# Shaping a nanobody against a bacterial arsenate reductase family protein

The target is an arsenate reductase family protein from bacteria.

Target sequence: MVIIYGVPQCQKTRRTKTLLEEHGIEYKFVNVKKQPINREELKKIVDQLGLQNVLNSKGPTFRKLGLKERNLDEEELFKWLLKEQGMINRPLIKNGDRYWVGFDEQGILNFIK

Starting nanobody, numbered sequentially along the chain: EVQLVESGGGLVQAGGSLRLSCAASGFTVSRQRMDWYRQAPGKQRVVVASIGVGGYILYSNSVKGRFTISRDNAKNTVYLQMNSLKPEDTAVYYCAAGVKDAATGTIRNYWGQGTQVTVSS

Every structure and every verdict on binding here comes from computation, and none has been measured.

## The end of CDR1

The first mutant changes the nanobody's arginine 33 to leucine, and I'd call it a predicted loser for binding. Arg33 rests against the target's Gln48 and Leu49 and hydrogen bonds to the backbone of target Tyr99. With leucine, the complex cannot be modelled with confidence. Leucine is shorter and its side chain has no hydrogen-bond donor, so losing the link to Tyr99 is a likely cause. The starting design remains the current lead.

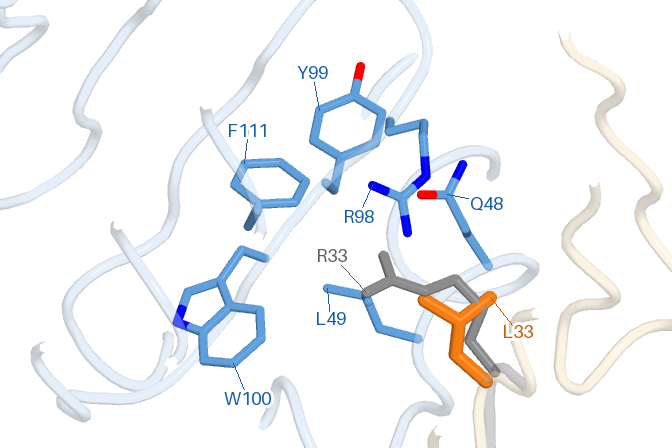
Arginine 33 to leucine, with the old side chain in gray, the new one in orange and target residues, including Gln48, Leu49 and Tyr99, in blue. Throughout, dashed lines are the polar contacts of just the one model drawn; some don't hold up in repeat predictions, and the text doesn't count them.

## Position 107 in CDR3

Changing isoleucine 107 to proline in the current lead shifts predicted binding unfavorably. The binder's Ile107 lies against Asn53, Val101 and Gly102 of the target, whereas the mutant has no dependable pose. Proline reaches less far and constrains the backbone, and either could spoil the fit.

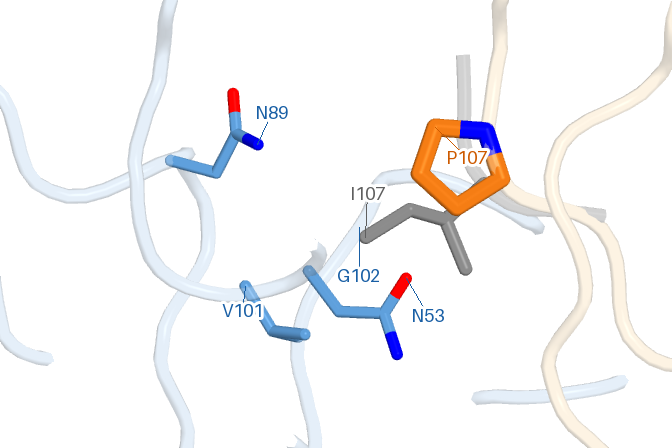
Isoleucine 107 to proline, overlaid on the earlier pose beside target Asn53, Asn89, Val101 and Gly102.

Judged against the current lead, the isoleucine 107 to leucine mutant has a looser modelled hold on the target. Its placement is too uncertain to say what becomes of isoleucine's contacts. The two side chains are equal in size and similarly greasy but branch at different carbons, which suggests that this patch is sensitive to shape.

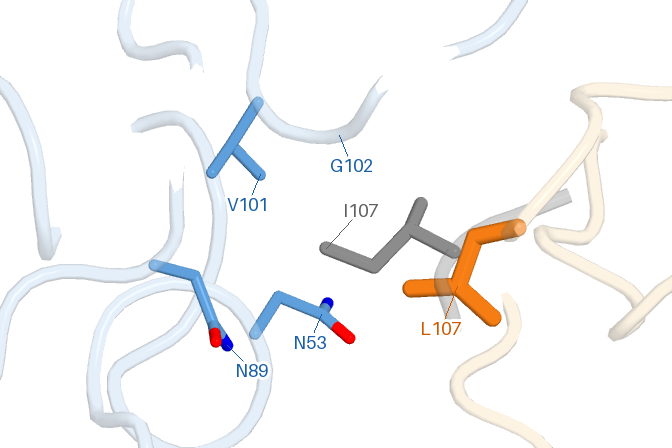
Isoleucine 107 to leucine, with target Asn53, Asn89, Val101 and Gly102.

Predicted affinity for the isoleucine 107 to tyrosine mutant goes down. Again, no trustworthy arrangement replaces the original packing. A broad aromatic ring may simply be too much for a spot that accommodates a compact aliphatic group.

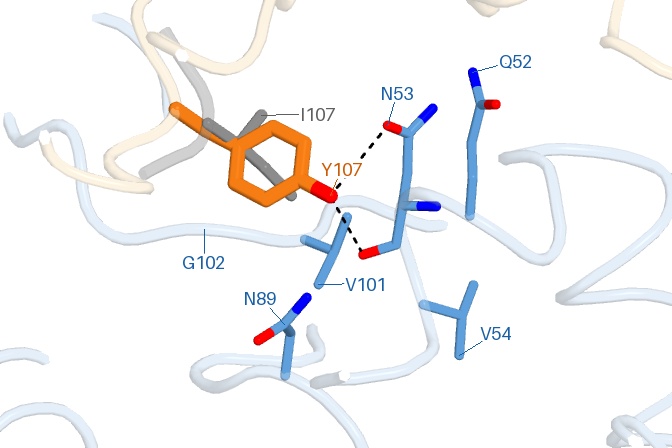
Isoleucine 107 to tyrosine, among target residues including Gln52, Asn53, Val54 and Val101.

## Across CDR2 and CDR3

I'd call serine 50 to arginine a loser for predicted binding. The binder's Ser50, in CDR2, only grazes the target's Arg98, and the mutant does not settle into a convincing complex. A plausible reading is that a long, positively charged side chain both crowds and repels the target arginine.

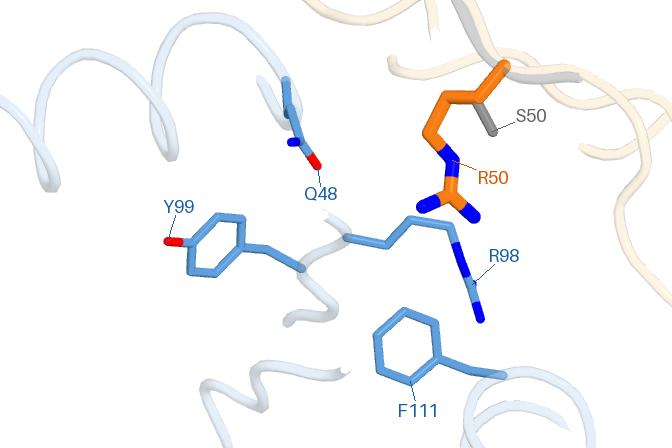
Serine 50 to arginine, superimposed on the earlier pose near target Gln48, Arg98, Tyr99 and Phe111.

Valine 53 to arginine, when placed in the current lead, moves computed binding in an unfavorable direction. The binder's Val53 makes a main-chain hydrogen bond with the backbone of target Asp47 and nestles against target Leu49 and Gly50. The mutant offers no reliable structure to inspect, but two backbones this close together probably leave little room for arginine.

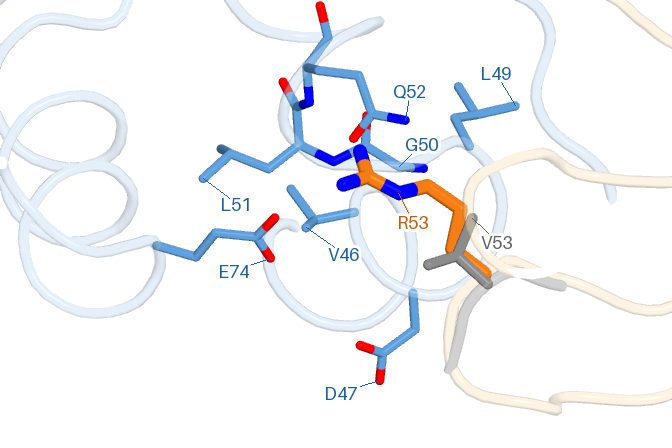
Valine 53 to arginine, laid onto the earlier pose with target residues including Asp47, Leu49, Gly50 and Glu74.

Compared with the current lead, the isoleucine 107 to asparagine mutant is expected to grip more loosely. The prediction cannot place it securely. Asparagine is roughly isoleucine's size but ends in a polar amide, presumably a poor replacement for the hydrocarbon that covers target Val101 and Gly102.

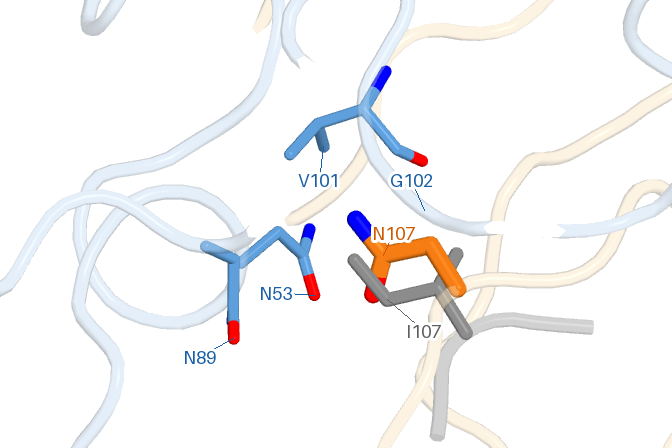
Isoleucine 107 to asparagine, overlaid on the earlier pose next to target Asn53, Asn89, Val101 and Gly102.

With glycine 98 to leucine, predicted affinity goes up. Gly98, in the binder's CDR3, has no side chain and only brushes the target's Asn53, while leucine reaches the target's Trp100. Covering an aromatic surface with a nonpolar group shields both from water, which likely explains the gain. Elsewhere, binder Ser50 picks up a hydrogen bond to target Arg98. This mutant becomes the current lead.

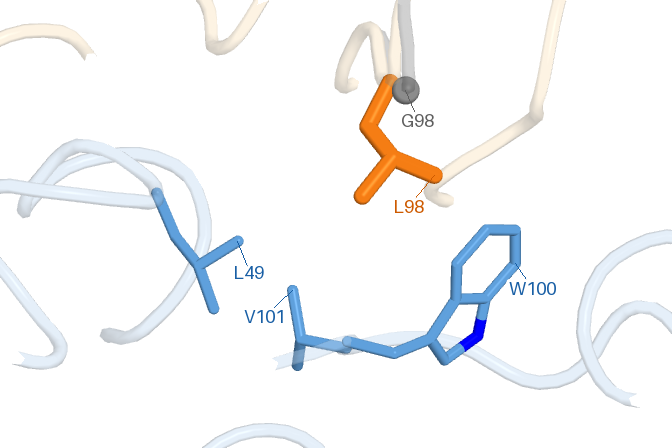
Glycine 98 to leucine, with target Leu49, Trp100 and Val101.

I'd call tyrosine 56 to proline a big winner for predicted binding. The binder's Tyr56 touches target Gln48 in the starting design, but in the current lead it has no consistent partner. Proline sits against both Asp47 and Gln48 on a target helix. Binder Val53 also gains contact with target Leu49, while binder Lys100 stops leaning on target Asn53.

The compact ring may let CDR2 lie snugly against the helix, and its rigidity may help hold the loop in shape. Pro56 joins Leu98 in the current lead.

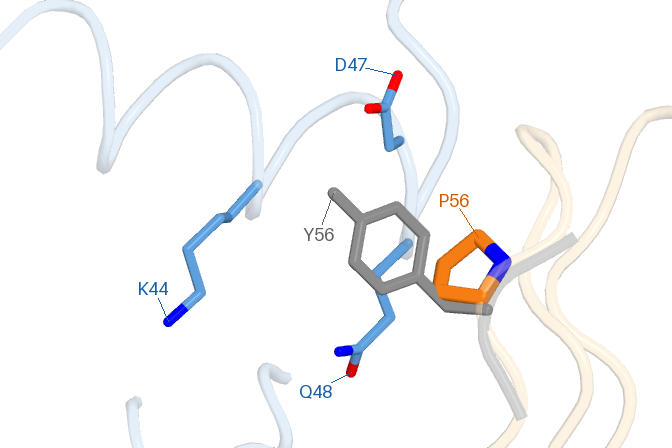
Tyrosine 56 to proline, beside target Lys44, Asp47 and Gln48.

## Along the CDR3 loop

Putting lysine 100 to threonine into the current lead shifts modelled binding for the worse. The binder's Lys100 hydrogen bonds to the backbone of target Gln52 and Leu55, whereas the shorter threonine bonds to target Asn53. Binder Ile107 loses its own contact with Asn53, although binder Asn109 gains packing against target Asp104. The new interactions apparently do not repay what is lost.

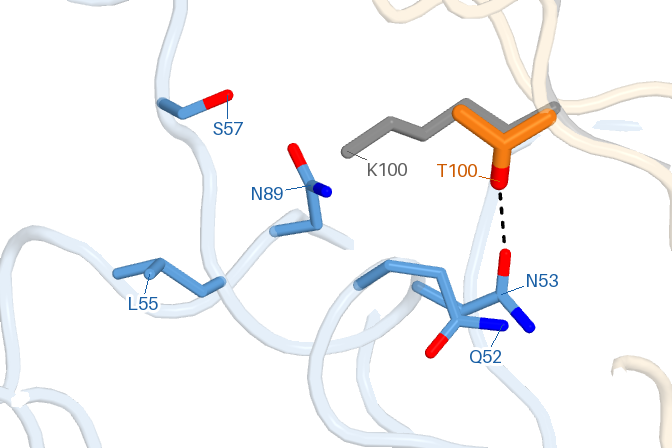
Lysine 100 to threonine, with target residues including Gln52, Asn53 and Leu55.

Next to the current lead, the leucine 98 to phenylalanine mutant has a weaker predicted hold. Phenylalanine keeps leucine's contact with target Trp100 and adds target Leu49, which binder Arg33 now meets as well. Meanwhile, binder Ile107 parts from target Asn89. The larger ring may nudge the loop out of position, but the contacts do not clearly explain the decline.

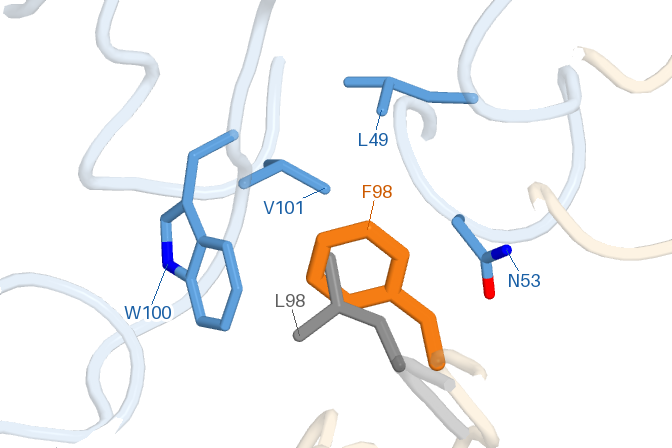
Leucine 98 to phenylalanine, near target Leu49, Asn53, Trp100 and Val101.

Isoleucine 107 to proline returns, now alongside Pro56 and Leu98, and predicted affinity falls. This time there is a pose to read. Proline keeps the target's Asn53, Asn89 and Val101 but misses Gly102.

The effects also spread. Binder Leu98 trades target Trp100 for Asn53, binder Arg33 swaps a hydrogen bond to target Gln48 for contact with Leu49, binder Val53 leaves that same leucine, and binder Lys100 gains packing against target Gln52. Isoleucine seems to help seat the wider interface.

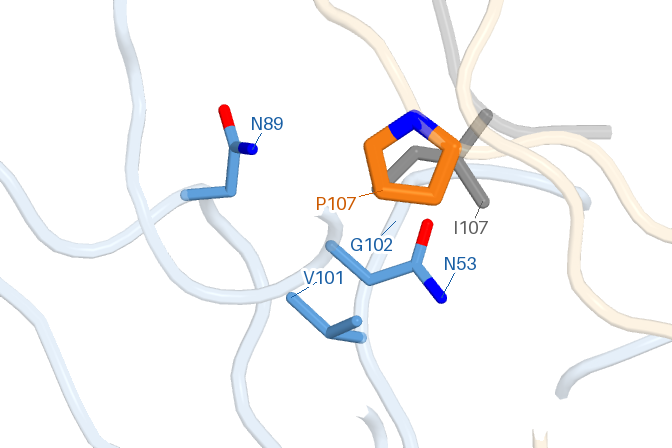
Isoleucine 107 to proline, with target Asn53, Asn89, Val101 and Gly102.

## The CDR2 face

On the predictions, I'd call leucine 58 to glutamate a loser for binding. The binder's Leu58 lies across the target's Asp97 and Arg98. Glutamate might look like a partner for the arginine, but in the model its negative charge ends up near Asp97. Exchanging nonpolar packing for repulsion probably accounts for the drop.

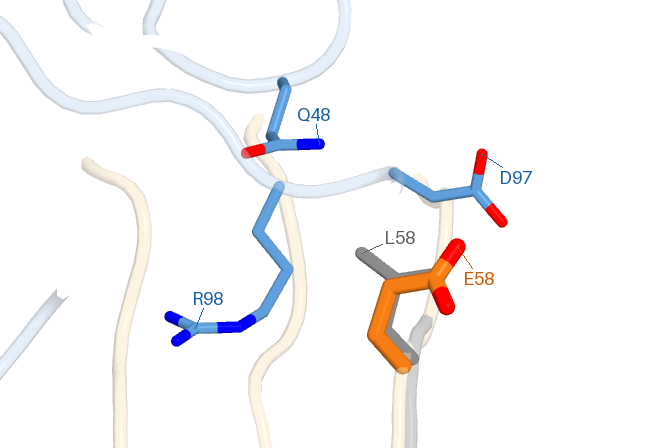
Leucine 58 to glutamate, beside target Gln48, Asp97 and Arg98.

Valine 53 to isoleucine, introduced into the current lead, turns predicted binding sharply for the worse. Here the binder's Val53 pairs its backbone with those of target Asp47 and Gln48 while touching Leu49 and Gly50. With just one more carbon, no credible complex emerges. Together with the arginine result, this suggests a tight space where extra bulk disrupts the backbone pairing.

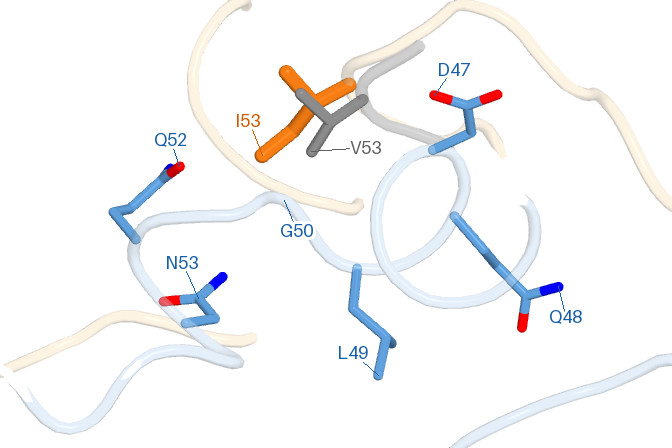
Valine 53 to isoleucine, among target residues including Asp47, Gln48, Leu49 and Gly50.

Judged against the current lead, the leucine 58 to tyrosine mutant's computed hold is neither clearly firmer nor looser. Tyrosine gives up target Asp97 but stays against target Arg98. Aromatic rings often pack well with arginine, which may make up the difference. The current lead keeps Leu58.

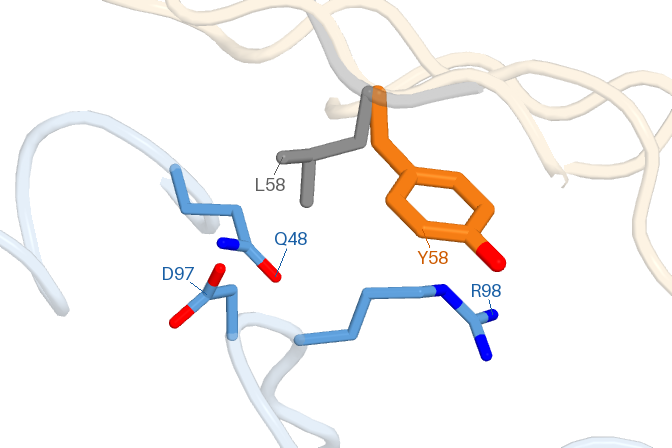
Leucine 58 to tyrosine, with target Gln48, Asp97 and Arg98.

Predicted affinity for the leucine 58 to asparagine mutant drops steeply. Where leucine makes solid contact, asparagine only skims the target's Gln48, Asp97 and Arg98, and binder Val53 slips away from target Leu49. Taken together, the substitutions at position 58 point to a need for a sizeable nonpolar surface, even though the target residues opposite are charged.

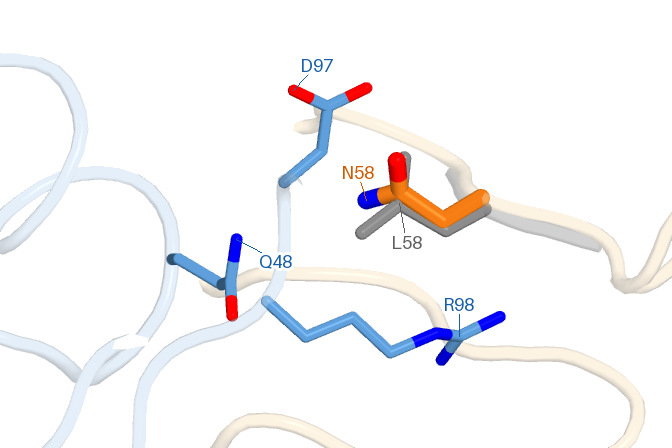
Leucine 58 to asparagine, near target Gln48, Asp97 and Arg98.

I'd call proline 56 to glutamine about neutral for predicted binding. Proline's packing against target Asp47 and Gln48 gives way to a hydrogen bond with Gln48. Since flexible glutamine does about as well, rigidity is unlikely to be the whole reason proline beats tyrosine. What the two share is steady contact with the helix from a smaller side chain. Pro56 stays.

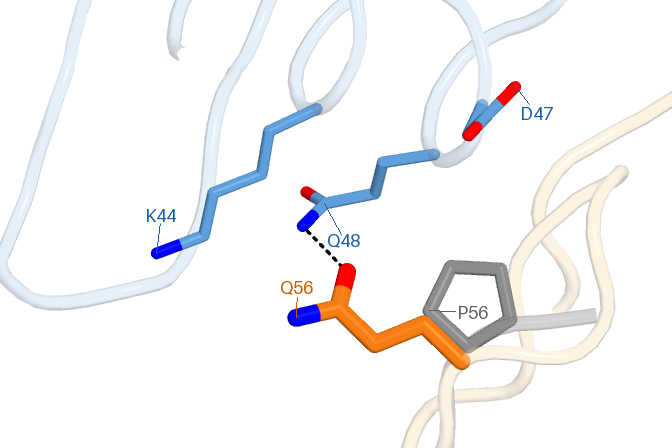
Proline 56 to glutamine, beside target Lys44, Asp47 and Gln48.

## Position 99 in CDR3

Valine 99 to methionine, when placed in the current lead, shifts predicted binding favorably. The binder's Val99 has no lasting contact with the target, and methionine only just reaches target Asn53, so direct contact explains little.

Elsewhere, binder Leu58 gains a backbone hydrogen bond to target Arg98, and binder Arg108 comes to rest on target Asp104. In exchange, binder Val53 and Trp111 lose touch with target Leu49 and Asn110 respectively, and binder Lys100 drops its bond to the backbone of target Leu55. The benefit may come from a small change in how the whole nanobody sits. Met99 is carried forward.

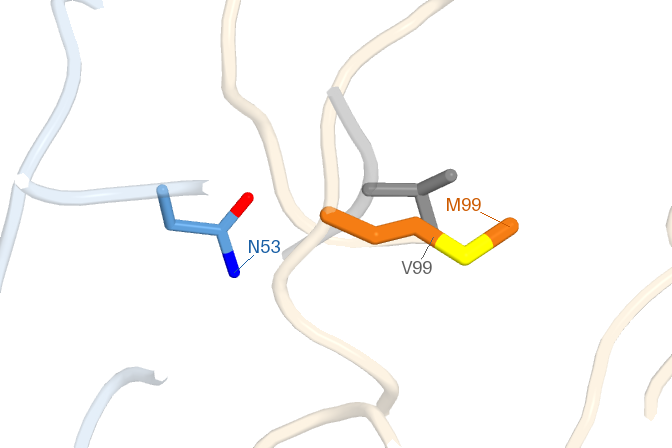
Valine 99 to methionine, with target Asn53.

## The whole interface

The best design overall combines tyrosine 56 to proline, glycine 98 to leucine and valine 99 to methionine. It is predicted to bind far better than the starting nanobody, and its interface is modelled with confidence.

Final sequence: EVQLVESGGGLVQAGGSLRLSCAASGFTVSRQRMDWYRQAPGKQRVVVASIGVGGPILYSNSVKGRFTISRDNAKNTVYLQMNSLKPEDTAVYYCAALMKDAATGTIRNYWGQGTQVTVSS

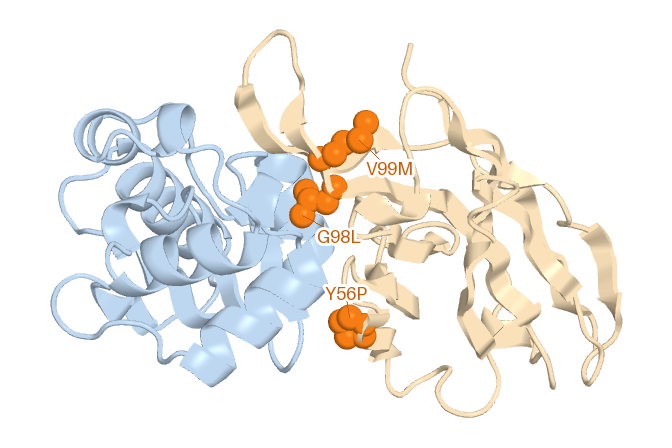
The final complex, with the target in pale blue, the nanobody in pale orange and the side chains that differ from the start as orange spheres.

The predictions favor a binder whose CDR2 hugs the target helix at Asp47 and Gln48. Binder Val53 and Gly54 supply backbone hydrogen bonds there, and position 56 does best with proline or glutamine. Against target Arg98, the preference is for a small serine at binder position 50 and a broad packing surface, leucine or tyrosine, at 58. In CDR1, Arg33 provides the long reach needed to hydrogen bond to the backbone of target Tyr99.

In CDR3, the models favor aliphatic side chains of a particular shape: leucine at 98 against target Trp100, and isoleucine at 107 against target Asn53, Asn89 and Val101. Methionine is preferred to valine at binder position 99, perhaps indirectly. Lysine outperforms threonine at 100, although that comparison predates Met99 and the lysine is not among the final design's main contacts.

The changes to avoid, by the same predictions, are extra bulk at binder position 53, leucine at 33, arginine at 50, phenylalanine at 98, an acidic or short polar residue at 58, and any of the tested replacements for Ile107. Even swapping one aliphatic side chain for a close relative costs predicted affinity at 53 and 107, so this target appears to need a close match in shape as well as chemistry.